The target is a DUF1579 domain-containing protein from Flavobacteriaceae.

Target sequence: MKTKKYGILYFAILTILLSFYGCTNKQSEIQNSLTNTEDAMKFLNGLEGKWIAVLDGDQSTYGFEYILSARDKVIIERLRTDIPTEMLTVYNLDNGILRANHFCQLQNQPNLIAVTSEDEGDLNFLCVGEVGNTKTHDELHMHGYHLMKTDSGIKVWMDMYQDGATAFQSKYELFRVDSERGQELTNLEQKH

Starting minibinder sequence: LNVTVNLEGRTPEKMREILLDAAIFALPPEYDPASPEGRAEIRRIIRALAPEFQDVDAAVDLYR

Structure prediction before any mutation:
Amino acid sequence: MKTKKYGILYFAILTILLSFYGCTNKQSEIQNSLTNTEDAMKFLNGLEGKWIAVLDGDQSTYGFEYILSARDKVIIERLRTDIPTEMLTVYNLDNGILRANHFCQLQNQPNLIAVTSEDEGDLNFLCVGEVGNTKTHDELHMHGYHLMKTDSGIKVWMDMYQDGATAFQSKYELFRVDSERGQELTNLEQKH
Amino acid sequence: LNVTVNLEGRTPEKMREILLDAAIFALPPEYDPASPEGRAEIRRIIRALAPEFQDVDAAVDLYR
């Protein structure tokens, strides 16, 4: 249940997280496994390696890479690899909270935490902290970030906020480089 | 384009910021945003994202 009629809505999101822990054992929360931090960490660890990403509805492709560090307790995500607009996200589990620290091409550093999602397989992060470097939370920043399993890879998308509201959204479909689709996309890229 | 913008309720200055950054997120990786070719492609993307927006050059010029 969601409560959204108060100026404490952000606390309600955190309270819902705490309440969710109390409710997860009695129903289908196990089937919503990517909101469980252990399962989310297992999912992120499973992403290790190189991916080719395509923007939804576009033929342009980008590199993504996931690197395990700190004895598999940290996952480093490189978004749009080997170009000047490459971004990084670092995932870790901190006192039961799965965090995502993003280093953005917008030259800010949103701090996000994993939150519940009603969509199965959706690992959902929400910006709840500072956005870093000279920017306030009213400035453009990545406010929401999602990773979702698909039959052939993963889908990721970002919700960019300004002044507390969506400014733009961006989506990628990711395929492992050595998958059939990943090889197909690599061959299309080379034709240019 | 797979990037969706929301300009409702924004000042022209804020619209320029949104359009530039959305265009860079949509920019194909072969383009360098600082190059003349990259700036031309950013301009084209901004026009595609917001066909009625008049200050396209002002938006592109925010990238330093």
């Amino acid at each position: 249940m969601k409560t959204k009629k108060y100026g404490i809505l952000y606390f309600a999101i955190l309270t819902i997280l705490l309440s969710f822990y109390g409710c997860t054992n009695k129903q289908s929360e196990i089937q919503n496994s990517l909101t469980n931090t252990e399962d989310a960490m297992k999912f992120l660890n499973g992403l290790e390696g190189k991916w080719i990403a395509v923007l939804d509805g576009d033929q342009s492709t980008y590199g993504f890479e996931y690197i395990l560090s700190a004895r598999d307790k940290v996952i480093i995500e490189r978004l749009r690899t080997d170009i000047p607009t490459e971004m990084l996200t670092v995932y870790n589990l901190d006192n039961g909270i799965l965090r995502a620290n993003h280093f953005c091409q917008l030259q800010n550093q949103p701090n996000l935490i994993a939150v519940t999602s009603e969509d199965e397989g959706d690992l959902n992060f929400l910006c709840v902290g500072e956005v870093g470097n000279t920017k306030t939370h009213d400035e453009l920043h990545m406010h929401g970030y999602h990773l979702m399993k698909t039959d052939s890879g993963i889908k990721v998308w970002m919700d960019m906020y300004q002044d507390g509201a969506t400014a733009f959204q961006s989506k990628y479909e990711l395929f492992r480089v050595d998958s059939e689709r990943g090889q197909e996309l690599t061959n299309l890229e080379q034709k240019h | 384009l797979n990037v969706t913008v929301n300009l409702e309720g924004r000042t022209p200055e804020k619209m320029r910021e949104i359009l530039l950054d959305a265009a860079i997120f949509a920019l194909p990786p072969e383009y360098d945003p600082a190059s003349p070719e990259g700036r031309a492609e950013i301009r084209r993307i901004i026009r595609a994202l917001a066909p009625e927006f008049q200050d396209v050059d002002a938006a592109v010029d925010l990238y330093r």

All structures here are computed models, and all binding outcomes are predictions rather than measurements.

## Candidate 1: Ile18Leu

Ile18Leu, in the binder's first helix, ranks lower than the starting design. Isoleucine rests against target Gln162 and Ala167, whereas leucine keeps only Gln162. The binder shifts, and its Thr4 trades a backbone pairing with target Gln169 for a hydrogen bond to Ala167. Since the two side chains are isomers, shape probably matters here. The start remains the working design.

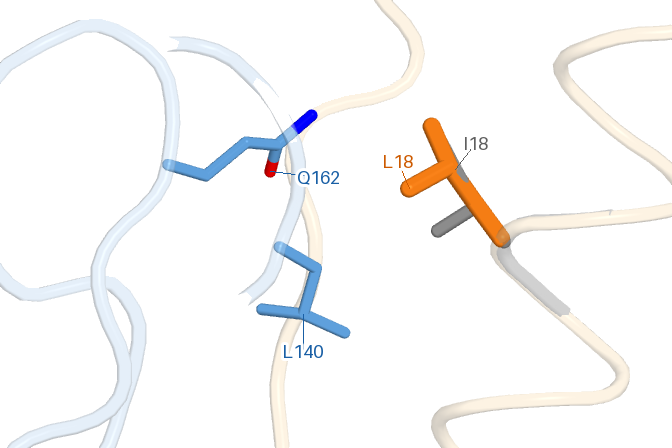
Ile18Leu, with the old binder laid onto the new pose: old side chain gray, new one orange, and target Leu140 and Gln162 blue. Here and below, any dashes link polar atoms that lie close in one sampled model; some don't hold up in repeat predictions, and the text doesn't count them.

## Candidate 2: Lys14Arg

Lys14Arg, on the same helix, leaves the ranking essentially unchanged. Either side chain lies against target Gln162 and forms a salt bridge with Asp163, so the two positive groups appear interchangeable. Lysine stays.

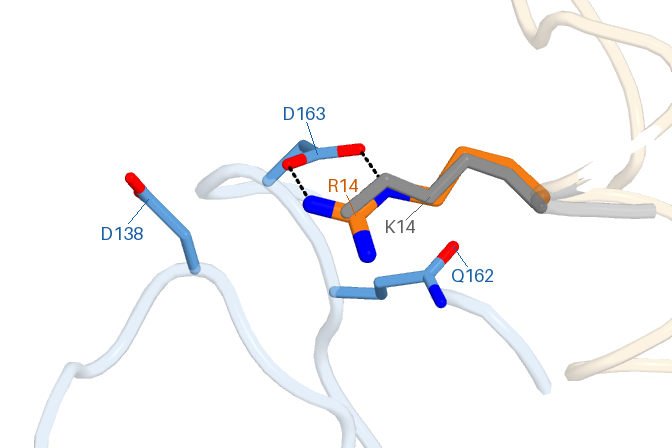
Lys14Arg beside target Asp138, Gln162 and Asp163.

## Candidate 3: Val3Ala and Ile18Ser

Val3Ala with Ile18Ser brings a large predicted loss. Val3, on the binder's first strand, touches target Phe168 and Ser170, while Ile18 meets target Gln162 and Ala167. The candidate cannot be placed reliably on the target, so its contacts are unknown. Both mutations remove nonpolar surface, and either could be responsible.

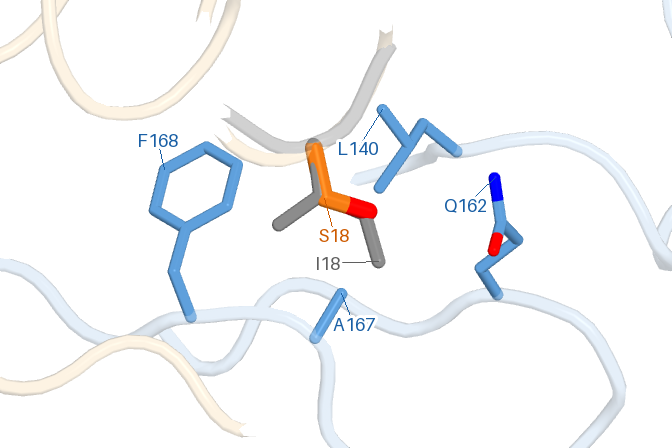
Ile18Ser laid onto the earlier pose, near target Gln162, Ala167 and Phe168.

## Candidate 4: Phe25Ser and Pro29Ala

The candidate carrying Phe25Ser and Pro29Ala outperforms the working design in silico. Phe25, in the first helix, sits among target Met87, Gln105, Leu106, Met158, Met160 and Phe168; serine gives up that packing and hydrogen-bonds to target Ser170. In the following loop, Pro29 leans on target Tyr62 and Ile83, which alanine only grazes.

Elsewhere, binder Asp21 and Ile24 gain contact with target Gln105, while binder Thr4 loses its pairing with target Gln169. The contacts do not readily explain a gain despite so much lost packing, and neither mutation can be credited alone. Both enter the working design.

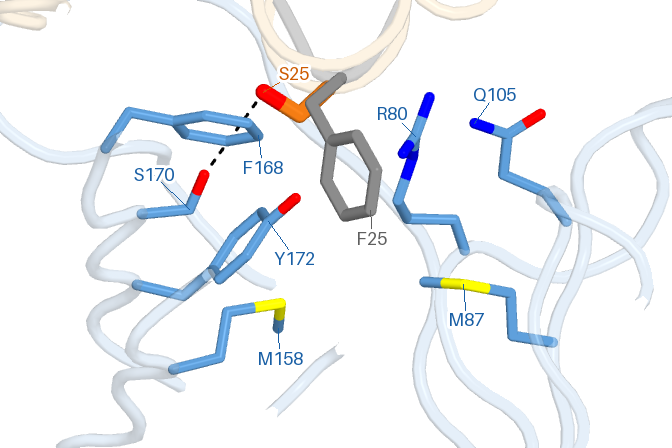
Phe25Ser among target Met87, Gln105, Met158, Phe168 and Ser170.

## Candidate 5: Ile18Leu

On this new background, Ile18Leu ranks far lower. Isoleucine still meets target Gln162 and Ala167, but with leucine no dependable binding arrangement emerges. This again suggests that the site suits isoleucine's particular shape.

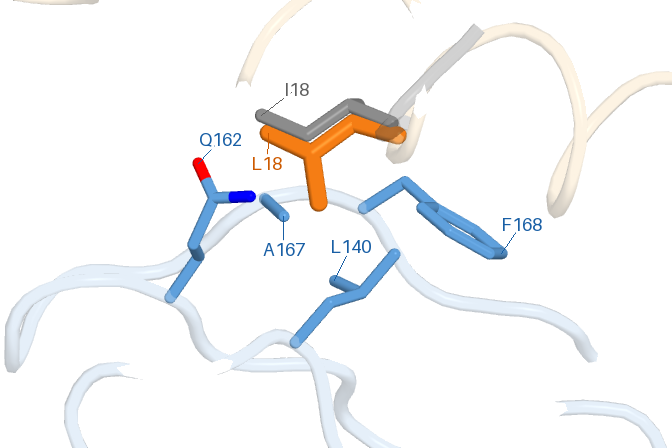
Ile18Leu superimposed on the earlier pose, with target Leu140, Gln162, Ala167 and Phe168.

## Candidate 6: Asn6Arg and Pro28Ile

Pairing Asn6Arg with Pro28Ile is computed to be strongly unfavorable. Asn6, on the binder's strand, pairs backbone to backbone with target Ala167 and hydrogen-bonds to the backbone of Thr166. Binder loop residue Pro28 just brushes target Ser60 and Tyr62. The new complex is too uncertain to read, but arginine might crowd the paired strands, or losing proline might loosen the loop.

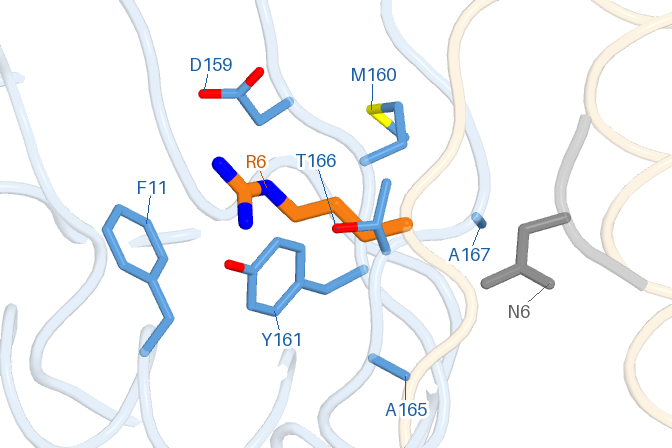
Asn6Arg laid onto the earlier pose, beside target Ala165, Thr166 and Ala167.

## Candidate 7: Ser25Thr and Leu27Ile

With Ser25Thr and Leu27Ile, the design is far inferior by the score. In the working design, Ser25 hydrogen-bonds to target Ser170, and the backbone of loop residue Leu27 to target Tyr62. The candidate has no trustworthy placement. Both mutations add a branch next to the backbone, which could distort the passage from helix to loop.

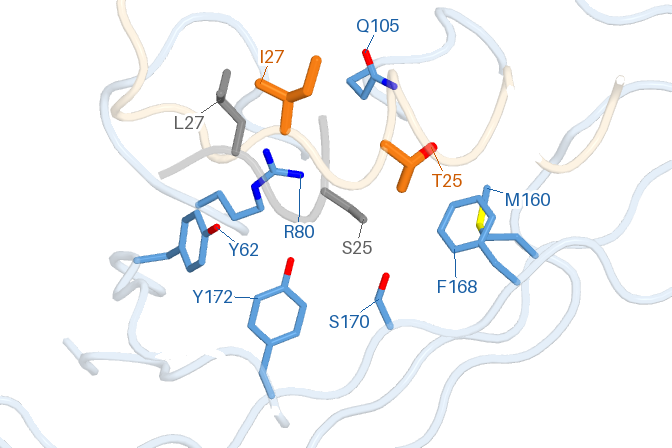
Ser25Thr and Leu27Ile overlaid on the earlier pose, with target Tyr62, Arg80 and Ser170.

## Candidate 8: Leu1Met and Asp21Trp

Leu1Met and Asp21Trp together yield a predicted gain. Leu1 only skims target Gly57 and Asp58, and methionine makes no lasting contact. On the first helix, Asp21 hydrogen-bonds to target Gln105 but holds its charge against nonpolar Leu106, Leu140 and Phe168. Tryptophan lies against all of these, and binder Thr4 regains its backbone pairing with target Gln169.

An aromatic ring plausibly suits this greasy patch better than a carboxylate, although its effect is not isolated. Both mutations are carried forward.

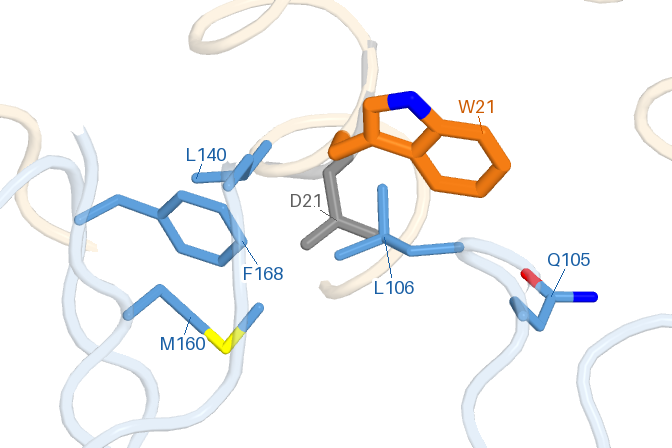
Asp21Trp with target Gln105, Leu106, Leu140 and Phe168.

## Candidate 9: Ser25Glu and Leu27Phe

The combination of Ser25Glu and Leu27Phe underperforms in silico. Glutamate keeps serine's hydrogen bonds to target Arg80 and Ser170, adds one to Tyr172, and presses against Phe168. Phe27 keeps leucine's backbone bonds to target Tyr62 and Arg80, with no new packing. The cost of burying a charge near nonpolar residues may outweigh the added contacts, though the phenylalanine could also contribute.

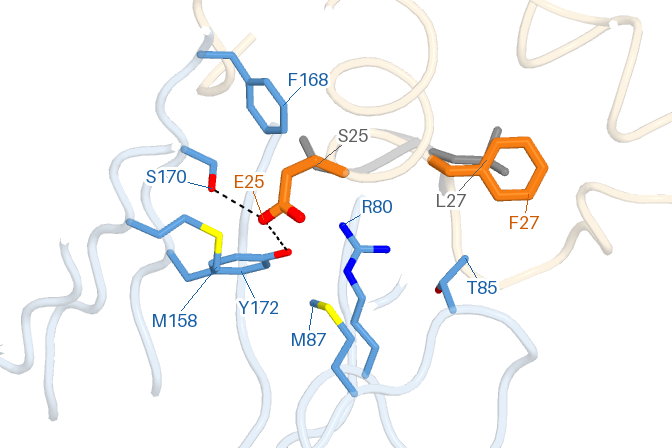
Ser25Glu and Leu27Phe near target Arg80, Phe168, Ser170 and Tyr172.

## Candidate 10: Arg10Phe

Arg10Phe ranks far below the working design. From the loop between the binder's first strand and helix, arginine hydrogen-bonds to the backbone of target Gln162, Ala165 and Thr166. A phenyl ring cannot donate such bonds, which likely explains why the candidate finds no convincing position on the target.

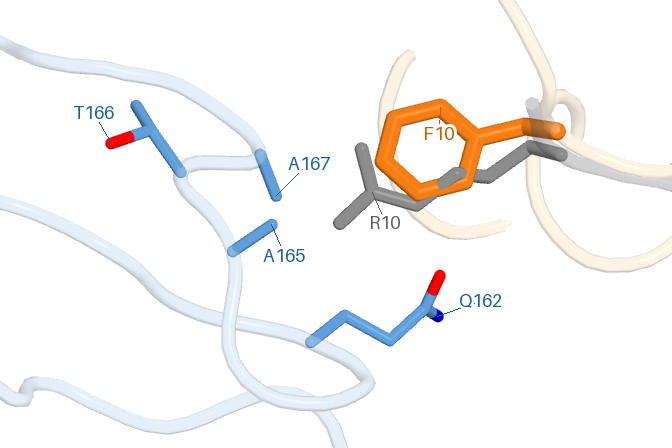
Arg10Phe laid onto the earlier pose, by target Gln162, Ala165 and Thr166.

## Candidate 11: Asn6Val and Ile18His

Asn6Val plus Ile18His is computed to be highly unfavorable, and the bound arrangement becomes uncertain. Valine has no polar side chain to match the bonding of Asn6 near target Thr166. Histidine brings a polar ring to where Ile18 meets target Gln162, Ala167 and Phe168. Either change could account for the drop.

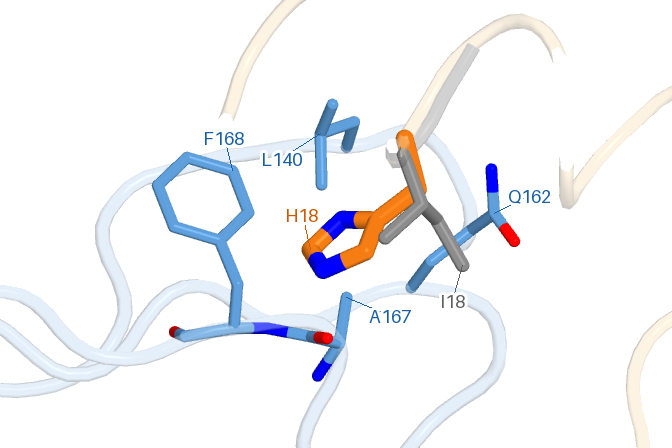
Ile18His superimposed on the earlier pose, with target Gln162, Ala167 and Phe168.

## Candidate 12: Lys14Val and Pro28Val

Lys14Val and Pro28Val give a steep predicted loss, with no reliable complex to inspect. Unlike arginine, valine at position 14 cannot keep the salt bridge to target Asp163. That hints at a need for positive charge, but Pro28, which now rests on target Ser60, is lost at the same time.

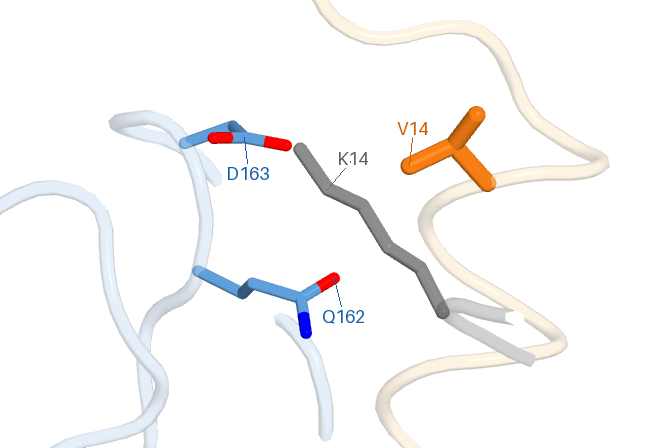
Lys14Val overlaid on the earlier pose, next to target Gln162 and Asp163.

## Candidate 13: Ala29Thr and Pro33Asp

Carrying Ala29Thr and Pro33Asp, the binder underperforms by a wide margin in silico. Both are loop positions: Ala29 now sits against target Tyr62 and Ile83, and Pro33 against target Pro84 and Thr85. The new contacts cannot be established. More polar side chains may suit this partly nonpolar surface poorly, or the loop may need proline's rigidity.

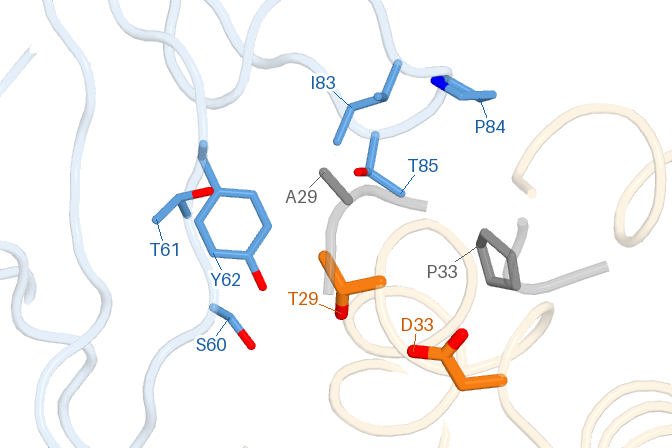
Ala29Thr and Pro33Asp with target Tyr62, Ile83, Pro84 and Thr85.

## Candidate 14: Arg10Tyr and Ala22Leu

Arg10Tyr with Ala22Leu is greatly inferior by the score and leaves the binder's placement unresolved. Like phenylalanine, tyrosine probably cannot reproduce arginine's hydrogen bonds to the target backbone. Ala22, on the first helix, already touches target Phe168, so leucine may also be too bulky there.

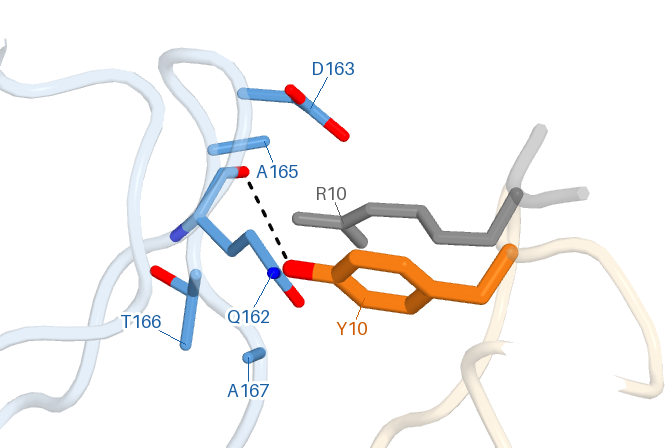
Arg10Tyr near target Gln162, Ala165 and Thr166.

## Candidate 15: Ile18Thr and Pro33Thr

The candidate with Ile18Thr and Pro33Thr ranks far lower, without a credible bound model. Threonine branches like isoleucine but offers target Gln162, Ala167 and Phe168 a smaller, more polar surface. This fits the earlier results at position 18, although losing proline against target Pro84 and Thr85 may matter too.

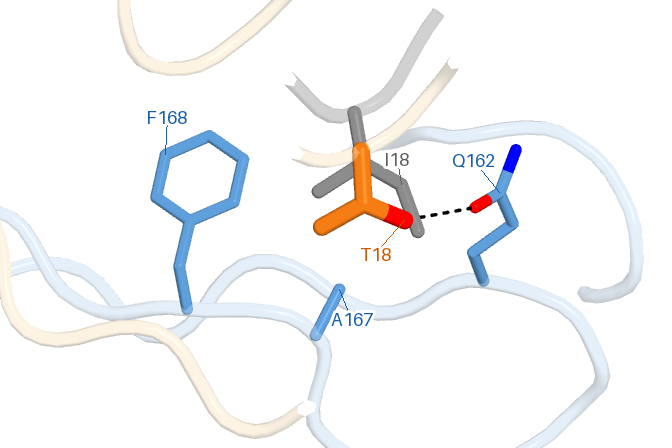
Ile18Thr beside target Gln162, Ala167 and Phe168.

## Candidate 16: Ser25Tyr

Ser25Tyr is computed to be favorable. Serine's hydrogen bonds to target Arg80 and Ser170 give way to packing against Met87, Gln105, Met158, Phe168 and Ser170. Binder Asn2 also gains hydrogen bonds to target Ser170 and Lys171, while binder Ala26 and Leu27 lose backbone bonds to target Tyr62 and Arg80, respectively.

The gain belongs to this single mutation, probably because the ring refills much of the pocket that Phe25 occupies in the starting design. Candidate 4, which also changes position 29, therefore need not mean that the pocket disfavors rings. Tyrosine is kept.

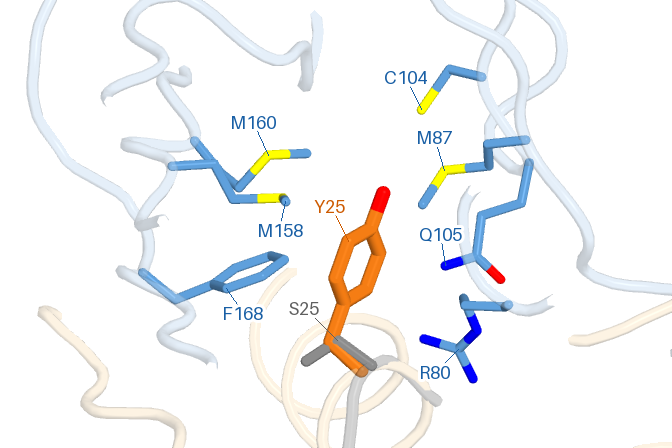
Ser25Tyr among target Met87, Gln105, Met158 and Phe168.

## The final design and what the target wants

Candidate 16 is the best overall and ranks far higher than the start, with a confidently predicted interface. It carries Leu1Met, Asp21Trp, Phe25Tyr and Pro29Ala.

Final sequence: MNVTVNLEGRTPEKMREILLWAAIYALPAEYDPASPEGRAEIRRIIRALAPEFQDVDAAVDLYR

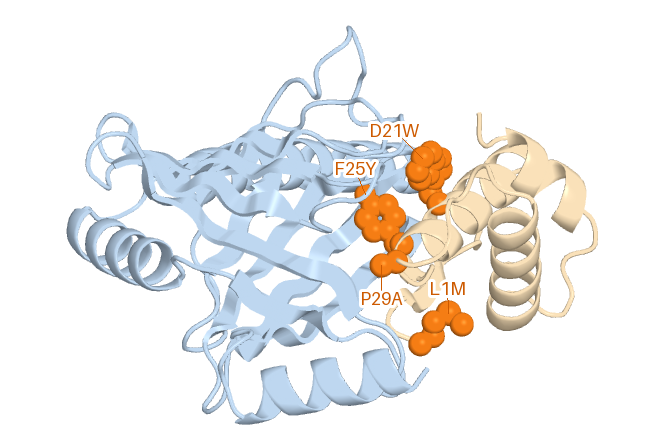
The final complex, with the target pale blue, the binder pale orange, and side chains that differ from the start as orange spheres.

The predictions favor a binder that pairs a strand with target Ala167 and Gln169, through Asn6 and Thr4, and lays a helix over the surface around target Phe168. On that helix they favor large aromatics: Trp21 against target Leu106 and Leu140, and Tyr25 against target Met87 and Met158. Around target Gln162, they favor isoleucine at binder position 18, arginine at 10 to bond with the target backbone, and lysine or arginine at 14 opposite target Asp163.

The clearest things to avoid, each tested alone, are leucine at 18 and phenylalanine at 10. More tentatively, the paired mutations argue against shrinking binder Val3, replacing Asn6, neutralizing position 14, enlarging Ala22, putting a negative charge at 25, or giving up the loop prolines at 28 and 33.